Nanobody design against the Thermoplasma protein TVG1140833

The target is the TVG1140833 protein from Thermoplasma, or possibly one domain of it: MHSCKVVSVKGREMVVKLDGLMNIHTKVYDSKGQKIGYLIKVMGPVDESYGLVSLDKPDLQEDEIYIN

The starting nanobody, numbered sequentially and not by an antibody scheme, is: QVQLVESGGGVVQPGRSLRLSCAASGSIFNLDDIGWYRQAPGKQRELVASIDVGDGSTNYADSVKGRFTISRDNSKNTMYLQMNSLKPEDTAVYYCYADEPREDDYGILYSDKYWGQGTQVTVSS

Modelled complex:
């Protein structure tokens, strides 16, 4: 699992900073191992990429999330 | 639509074991995650254990690692939680759950969580 910093959250949309190539539709987890959403888009150049996460519940308040 | 029914709860002494079952009345092959949460009186519901349906990997809360084992029998649409070395702190209502993937009107992936009715586990001397 890769730890990713949360950049912003609005409703069911969360932007995270990615540290490498990630597969679209992979599951996203919190620090307690709870599944919280899916990675649905990768944006930006490979060395400064961001992910758009679709959250299962709105307005999640996390500083970091985990992607396989 | 998945319906989940738990069984196997009860009152036991510390150090004893219980096995919870969760029967599903529907297809579990289209699910993302399945597993168990628990909720003690006055506390928030917390994840206990989960199985990734796709790759079979398991995850456990730190408080239960080494004592609890989650498993499933796909031929019976049934999931199990083996709870060994039970402690008073394990006293809670245990819920099985399933995450079902969905798409919204724009084709965006998310999931809905389905819950069983809960089964009480009480560990007391």
């Amino acid at each position: 699992m890769h730890s990713c910093k949360v950049v912003s959250v609005k409703g069911r949309e969360m932007v995270v900073k990615l540290d490498g190539l990630m597969n679209i539709h992979t599951k996203v987890y919190d620090s307690k191992g709870q599944k919280i959403g899916y990675l649905i888009k990768v944006m930006g150049p490979v060395d400064e990429s961001y992910g758009l996460v679709s959250l299962d519940k709105p307005d999640l308040q996390e500083d970091e999330i985990y992607i396989n | 639509q998945v319906q989940l029914v738990e069984s196997g709860g009860g009152v036991v002494q510390p150090g004893r074991s219980l096995r919870l079952s969760c029967a599903a009345s529907g297809s579990i092959f289209n699910l993302d995650d399945i597993g168990w949460y628990r909720q003690a009186p006055g506390k928030q519901r917390e994840l206990v254990a989960s199985i990734d349906v796709g790759d079979g990997s398991t995850n456990y809360a730190d408080s239960v690692k080494g004592r609890f084992t989650i498993s499933r029998d796909n031929s019976k649409n049934t999931m199990y939680l083996q709870m060994n070395s039970l402690k008073p702190e394990d006293t809670a209502v245990y819920y099985c759950y399933a995450d079902e993937p969905r798409e919204d009107d724009y084709g965006i992936l998310y999931s809905d969580k389905y819950w069983g009715q809960g089964t009480q586990v009480t560990v007391s001397s």

All structures and effects described here are computed, not measured.

The first step combines D33E in the binder's CDR1 with D52Y in CDR2. Both aspartates form salt bridges with the target's Lys27. The variant is expected to be a much weaker binder, and it has no reliable pose. Tyrosine removes one charge and glutamate extends the other, so either could upset the pairing with the lysine.

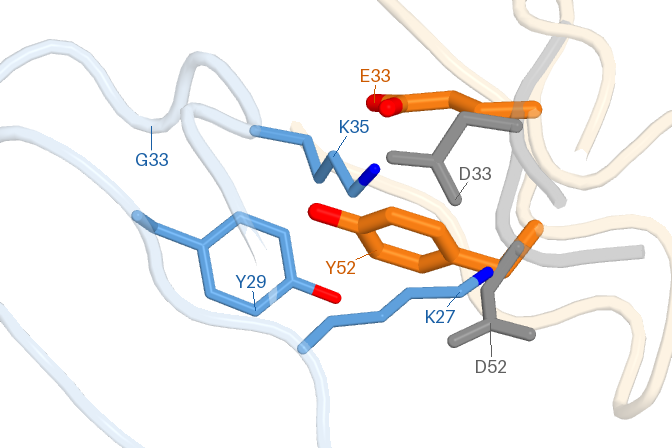
D52Y and D33E near target Lys27, Tyr29 and Lys35, with old side chains gray, new ones orange and target residues blue. The close-ups each come from a single predicted structure, whose polar contacts are dashed; only those that persist from model to model count as bonds in the text.

Again from the starting design, the next step makes D99Y and Y110F in CDR3. Asp99 grazes the target's Lys35, while Tyr110 lightly touches its Arg12, Tyr38 and residues 54 to 56. The modelled interaction gets weaker. No dependable pose emerges, and the loss of a charge near the lysine cannot be separated from the loss of a hydroxyl.

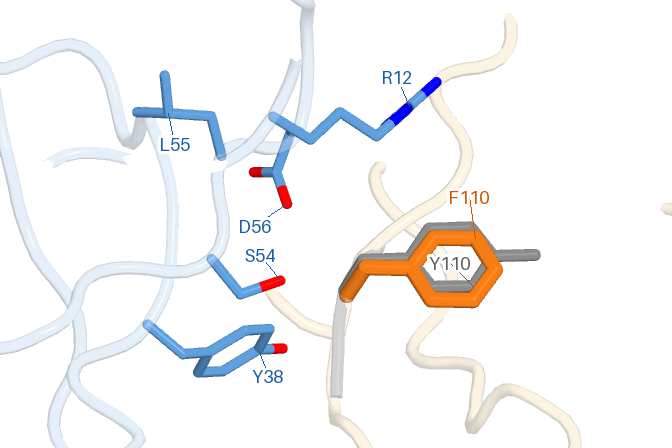
Y110F beside target Arg12, Tyr38, Ser54 and Asp56.

D32Y and S111R come next. In CDR1, Asp32 packs against the target's Lys27 and Tyr38, hydrogen-bonds to both and forms a salt bridge with Lys35. In CDR3, Ser111 hydrogen-bonds to the target's Lys35 and Asp56 and rests on Tyr38. The calculation strongly disfavors the pair and cannot place the binder with confidence. Two small polar residues have become bulky, which probably crowds the site.

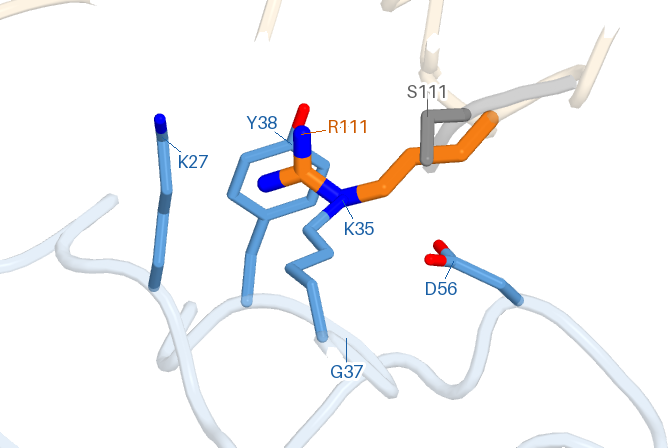
S111R, overlaid on the parent pose, near target Lys35, Tyr38 and Asp56.

Another step pairs D32R with D33L, replacing the adjacent aspartates that form salt bridges with the target's Lys35 and Lys27. This is predicted to be highly deleterious. The pose is uncertain, but removing two negative charges and adding a positive one beside two lysines is a plausible cause.

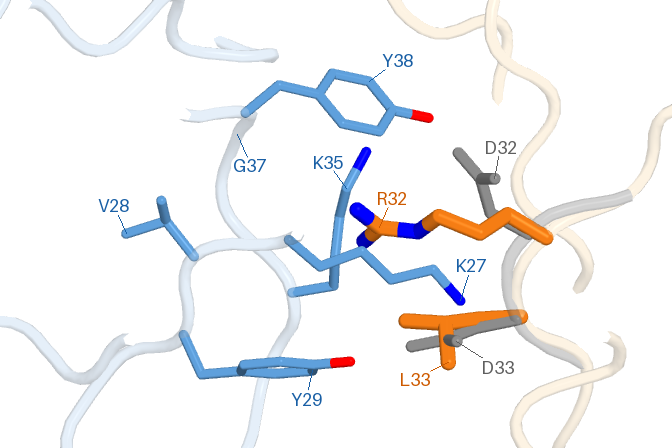
D32R and D33L, overlaid on the parent pose, near target Lys27, Lys35 and Tyr38.

D33A and S111K alter the binder's salt bridge to target Lys27 and its hydrogen bonds to target Lys35 and Asp56. The variant is predicted to bind far more weakly, with no well-defined pose. A lysine might in principle pair with Asp56, but it would also sit next to the positive Lys35. Either substitution could be responsible.

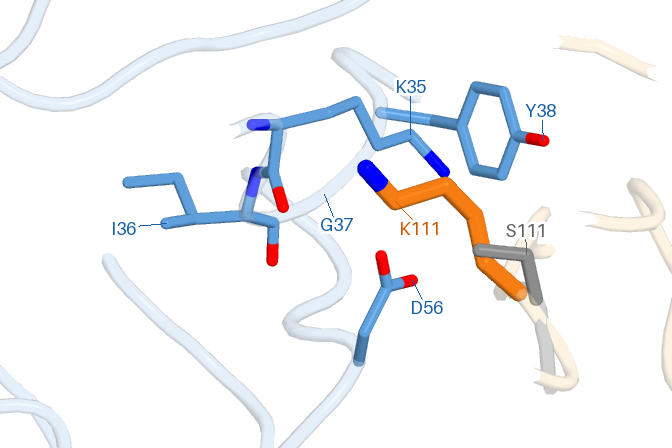
S111K, overlaid on the parent pose, near target Lys35, Tyr38 and Asp56.

D99F is tested alone, at the aspartate that just reaches the target's Lys35. The modelled interaction gets much weaker, and the binder loses its settled placement. So light a contact hardly explains the effect. Together with the tyrosine variant, it suggests that this position needs a negative charge or cannot accommodate a ring.

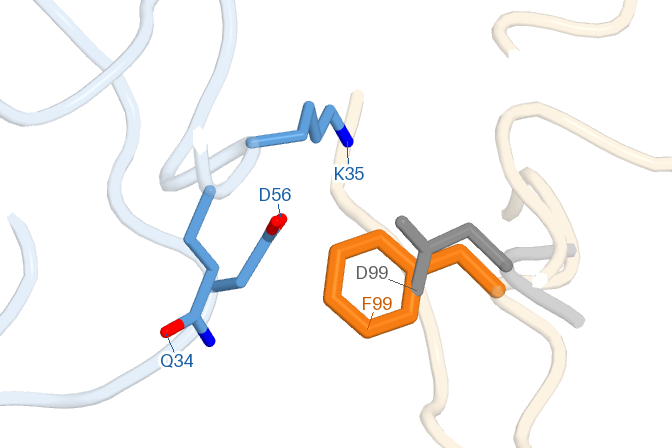
D99F near target Gln34, Lys35 and Asp56.

The following step joins D33S to N59L. Asp33 pairs with the target's Lys27, and Asn59 in CDR2 brushes the target loop at Lys32 and Gly33. A much weaker binder is expected. With two substitutions and no trustworthy pose, the result says little about leucine itself.

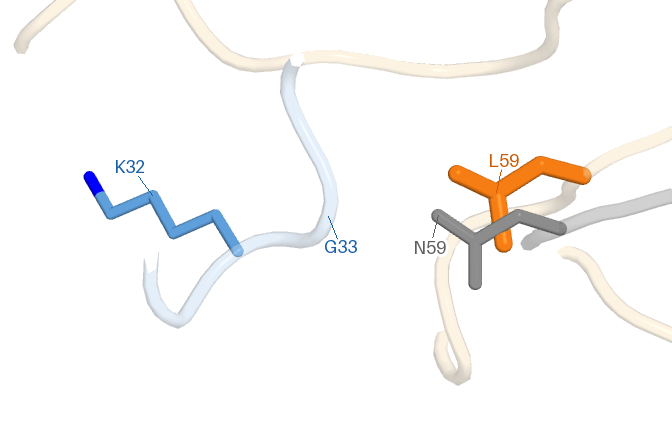
N59L beside target Lys32 and Gly33.

N59F changes the same lightly engaged asparagine, along with E103Y at a CDR3 glutamate that has no lasting target contact. The calculation favors this variant, and it becomes the parent sequence. Phe59 packs against the target's Lys32 and Gly33, while Tyr103 just reaches its His25. A flat ring can lie against a glycine backbone and the hydrocarbon part of a lysine, which may explain the gain, although neither substitution is tested alone.

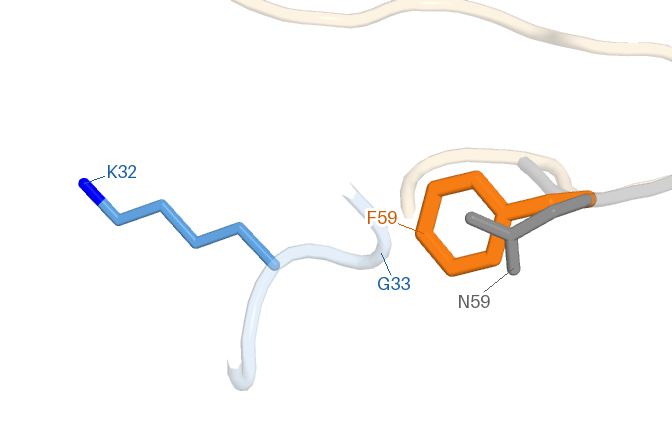
N59F beside target Lys32 and Gly33.

On this parent, D33P replaces an aspartate paired with target Lys27, and D55S replaces a CDR2 aspartate with no stable contact. The variant is predicted to bind more tightly, so both substitutions are carried forward. Pro33 packs on the target's Lys35, and Ser55 grazes its Asn68.

The surrounding contacts also shift. The binder's Asp52 gains a hydrogen bond to target Tyr29, and its Asp99 and Lys113 gain salt bridges to target Lys35 and Asp56, respectively. Meanwhile, the binder's Asp32 loses its backbone hydrogen bond to Lys27 and its hold on Tyr38. The benefit may come from this rearrangement as a whole, and it shows that the salt bridge from position 33 is dispensable in this setting.

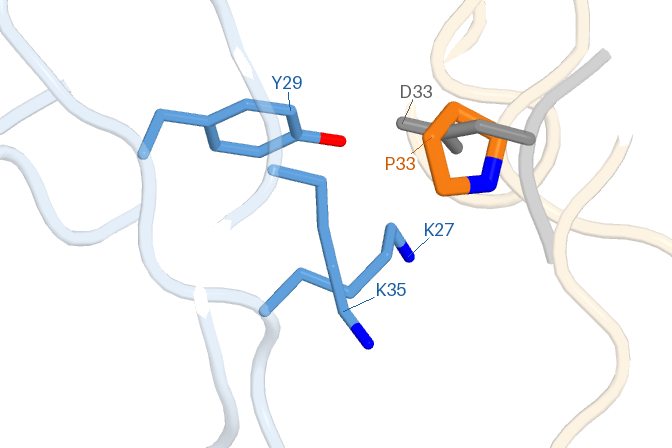
D33P near target Lys27, Tyr29 and Lys35.

The next step makes P33W, at the proline resting on target Lys35, and D104G, at a CDR3 residue without a persistent contact. The pair is strongly disfavored by the calculation, and no convincing pose is found. Tryptophan may be too large for the space, or glycine may loosen CDR3.

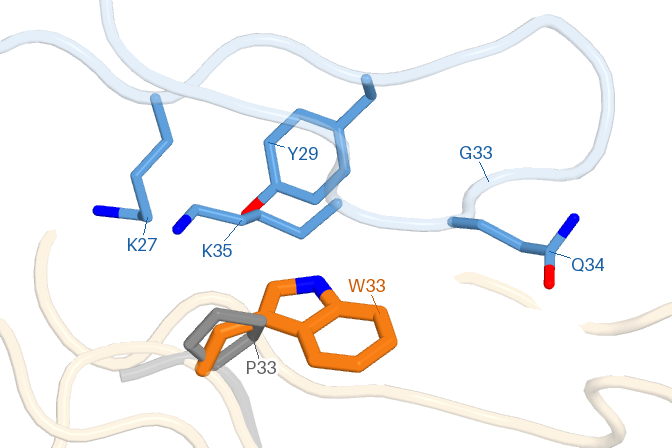
P33W, overlaid on the parent pose, near target Lys27, Tyr29 and Lys35.

Y103L and S111A follow. In the parent sequence, Tyr103 skims the target's His25, while Ser111 hydrogen-bonds to its Lys35 and packs on Tyr38. The modelled interaction becomes far weaker. Leu103 makes no regular contact, and Ala111 keeps the packing but cannot form the hydrogen bond. The missing serine hydroxyl is a reasonable suspect, though the leucine may contribute.

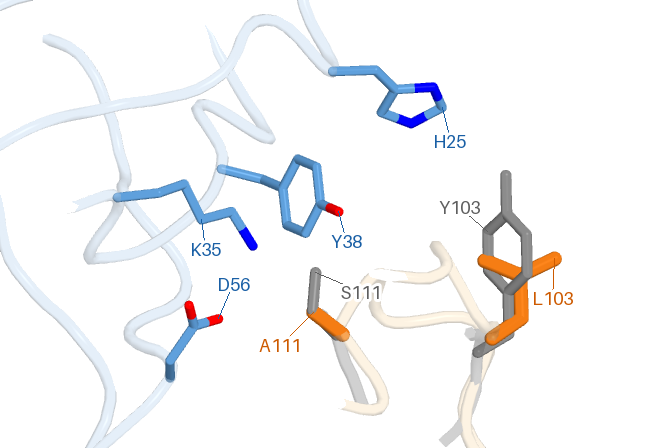
S111A and Y103L near target His25, Lys35, Tyr38 and Asp56.

F59Q and P101V replace the ring lying on target Lys32 and Gly33 and a CDR3 proline at the edge of target Tyr38. The variant is expected to be a far weaker binder, and its placement is unresolved. Lost aromatic packing and a less constrained CDR3 are both possible reasons.

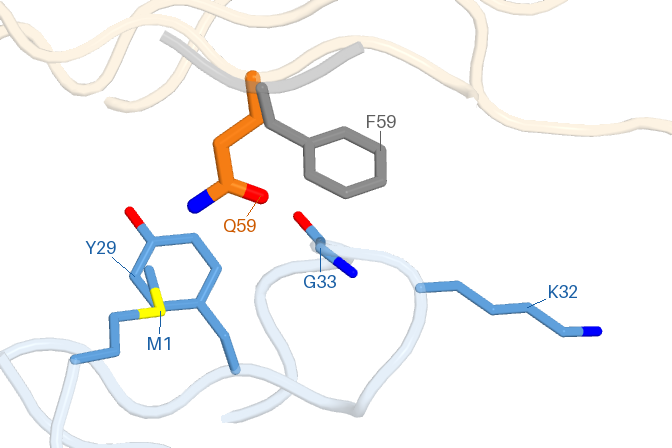
F59Q near target Tyr29, Lys32 and Gly33.

P33F, made alone, revisits the proline that packs on target Lys35. It is predicted to be strongly deleterious. Yet Phe33 packs on both Tyr29 and Lys35 of the target, and the binder's Asp32 regains its hydrogen bond to target Tyr38, so the contacts do not explain the loss. Proline's compact shape or its restraint on the backbone may matter more than added contact.

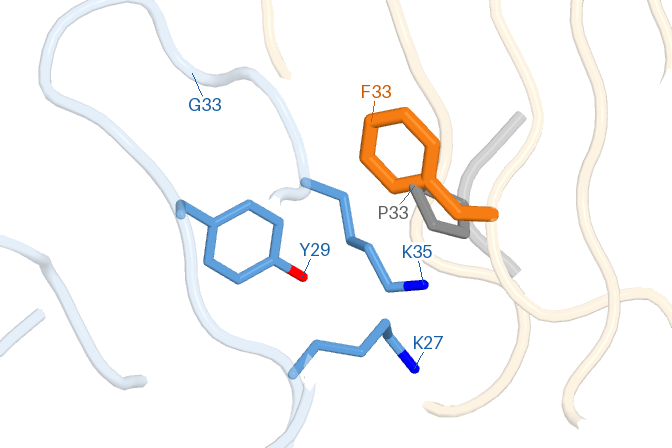
P33F near target Lys27, Tyr29 and Lys35.

D99E lengthens the aspartate that now forms a salt bridge with target Lys35 and lies close to the like-charged target Asp56. The substitution is predicted to be beneficial and joins the parent sequence. Glu99 keeps the salt bridge and also packs against the lysine, though it remains near Asp56. Elsewhere, the binder's Tyr103 gains a hydrogen bond to target His25, while its Tyr37 and Leu109 lose theirs to target Gln34 and Ser54. The extra methylene probably improves the fit while preserving the charge that the aromatic variants lacked.

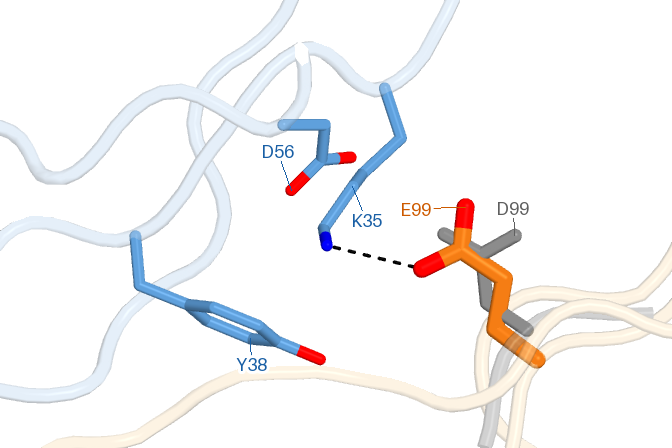
D99E near target Lys35, Tyr38 and Asp56.

F59N restores the original residue where phenylalanine covers target Lys32 and Gly33, and R102Y changes a CDR3 arginine with no sustained contact. Weaker binding is predicted. Asn59 only brushes the loop, and Tyr102 finds no steady partner. The binder's Leu109 recovers its backbone hydrogen bond to target Ser54, and its Tyr110 packs on target Arg12 and Ser54, but Tyr103 loses its bond to target His25. These gains apparently do not make up for the lost ring and hydrogen bond.

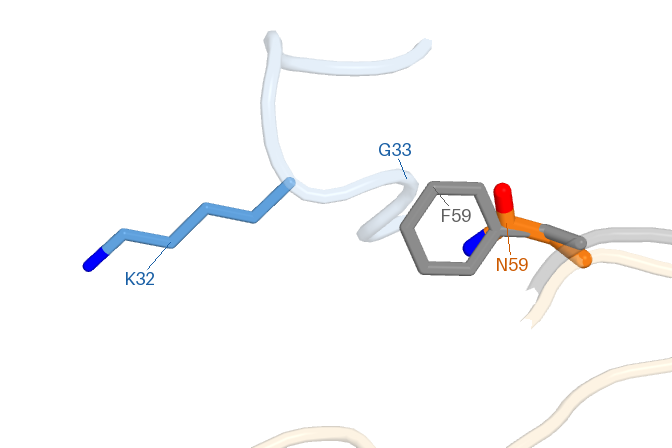
F59N beside target Lys32 and Gly33.

G54N, at a CDR2 glycine just touching target Lys27, is combined with F59E at the ring on target Lys32 and Gly33. The calculation disfavors the variant. Asn54 still only grazes Lys27, and Glu59 forms no salt bridge with Lys32, making only a faint contact with the target's Met1. This suggests that the loop offers a surface to pack on more than a charge to pair with, although replacing the glycine may carry its own cost.

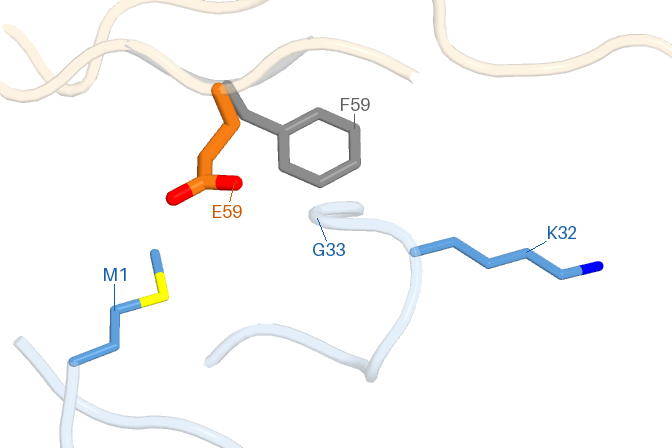
F59E near target Met1, Lys32 and Gly33.

S111N changes only the serine that hydrogen-bonds to target Lys35 and packs on target Tyr38. The variant is predicted to bind much more weakly. Asn111 keeps both interactions, but the binder's Ile108 no longer packs on target Ile40. Even a modestly larger side chain may displace this stretch of CDR3, so keeping the hydrogen bond appears insufficient.

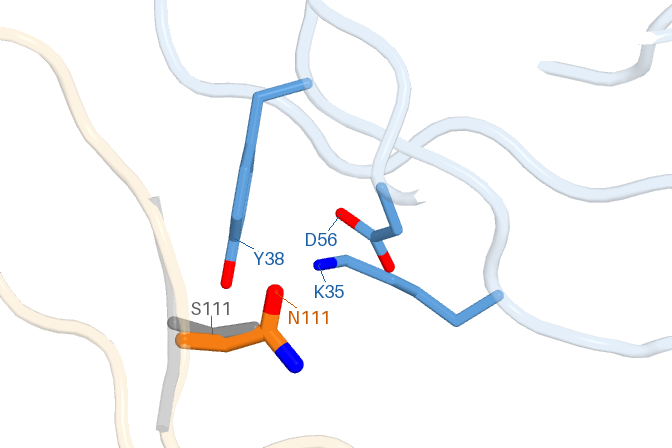
S111N near target Lys35, Tyr38 and Asp56.

In another step, D32N replaces an aspartate that now packs on target Lys27 and forms a salt bridge with it, while S57R replaces a CDR2 serine at the fringe of target Asn68. The modelled interaction weakens sharply, and no firm pose remains. Both substitutions make the binder more positive near a lysine-rich surface, which may be the common problem.

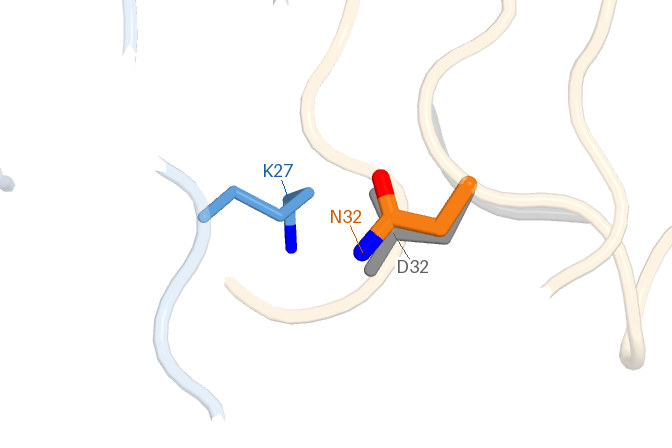
D32N, overlaid on the parent pose, beside target Lys27.

S111K is now made on its own, at the serine contacting target Lys35 and Tyr38. It is expected to give a much weaker binder, and the complex cannot be modelled confidently. Here the lysine alone accounts for the loss, probably through its length and its repulsion from Lys35.

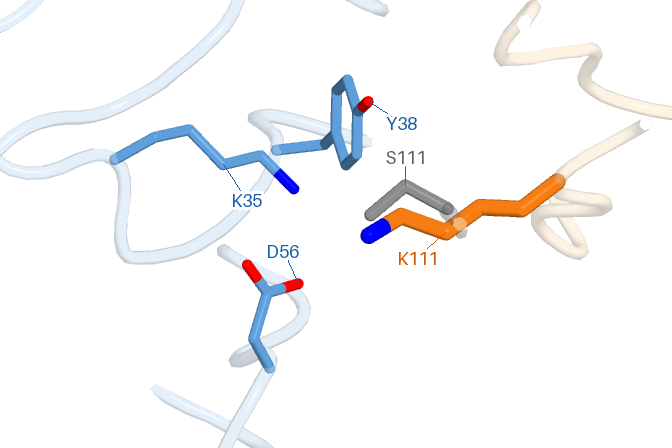
S111K near target Lys35, Tyr38 and Asp56.

The best design carries D33P, D55S, N59F, D99E and E103Y. It is predicted to bind far more tightly than the starting nanobody, with moderate confidence in the modelled interface. Its sequence is: QVQLVESGGGVVQPGRSLRLSCAASGSIFNLDPIGWYRQAPGKQRELVASIDVGSGSTFYADSVKGRFTISRDNSKNTMYLQMNSLKPEDTAVYYCYAEEPRYDDYGILYSDKYWGQGTQVTVSS

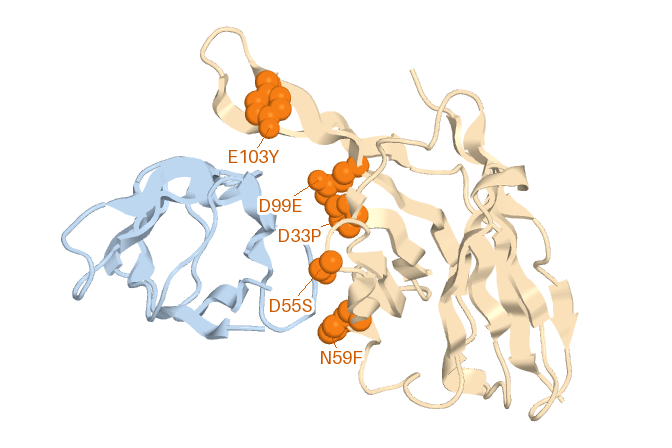
The final complex, with the target pale blue, the binder pale orange and the side chains that differ from the start shown as orange spheres.

The predictions favor a binder that meets the target's Lys27 and Lys35 with well-placed acids. Asp32 and Asp52 pair with Lys27, and Asp52 also hydrogen-bonds to target Tyr29 and Asn68. Glutamate is preferred to aspartate at binder position 99, where it both pairs with Lys35 and packs against it. The binder's Lys113 supplies the opposite charge for target Asp56.

Beside these charges, the calculation favors compact residues. Proline at binder position 33 does better than phenylalanine, and serine at 111 seems to offer the right combination of small size and a hydrogen bond to Lys35. Rings appear useful at the edges, with Phe59 on the target's Lys32 and Gly33 and Tyr103 against its His25, though neither is tested in isolation. Further packing comes from the binder's Leu47 on target Gly33 and Gln34, Ile108 on target Ile40, and Leu109 on target His25 and Tyr38, none of which is varied here.

The clearest things to avoid are aromatic residues at binder positions 33 and 99 and larger or positive side chains at 111. Paired substitutions also argue, less directly, against removing the acids at 32 and 52 or exchanging Phe59 for a polar residue.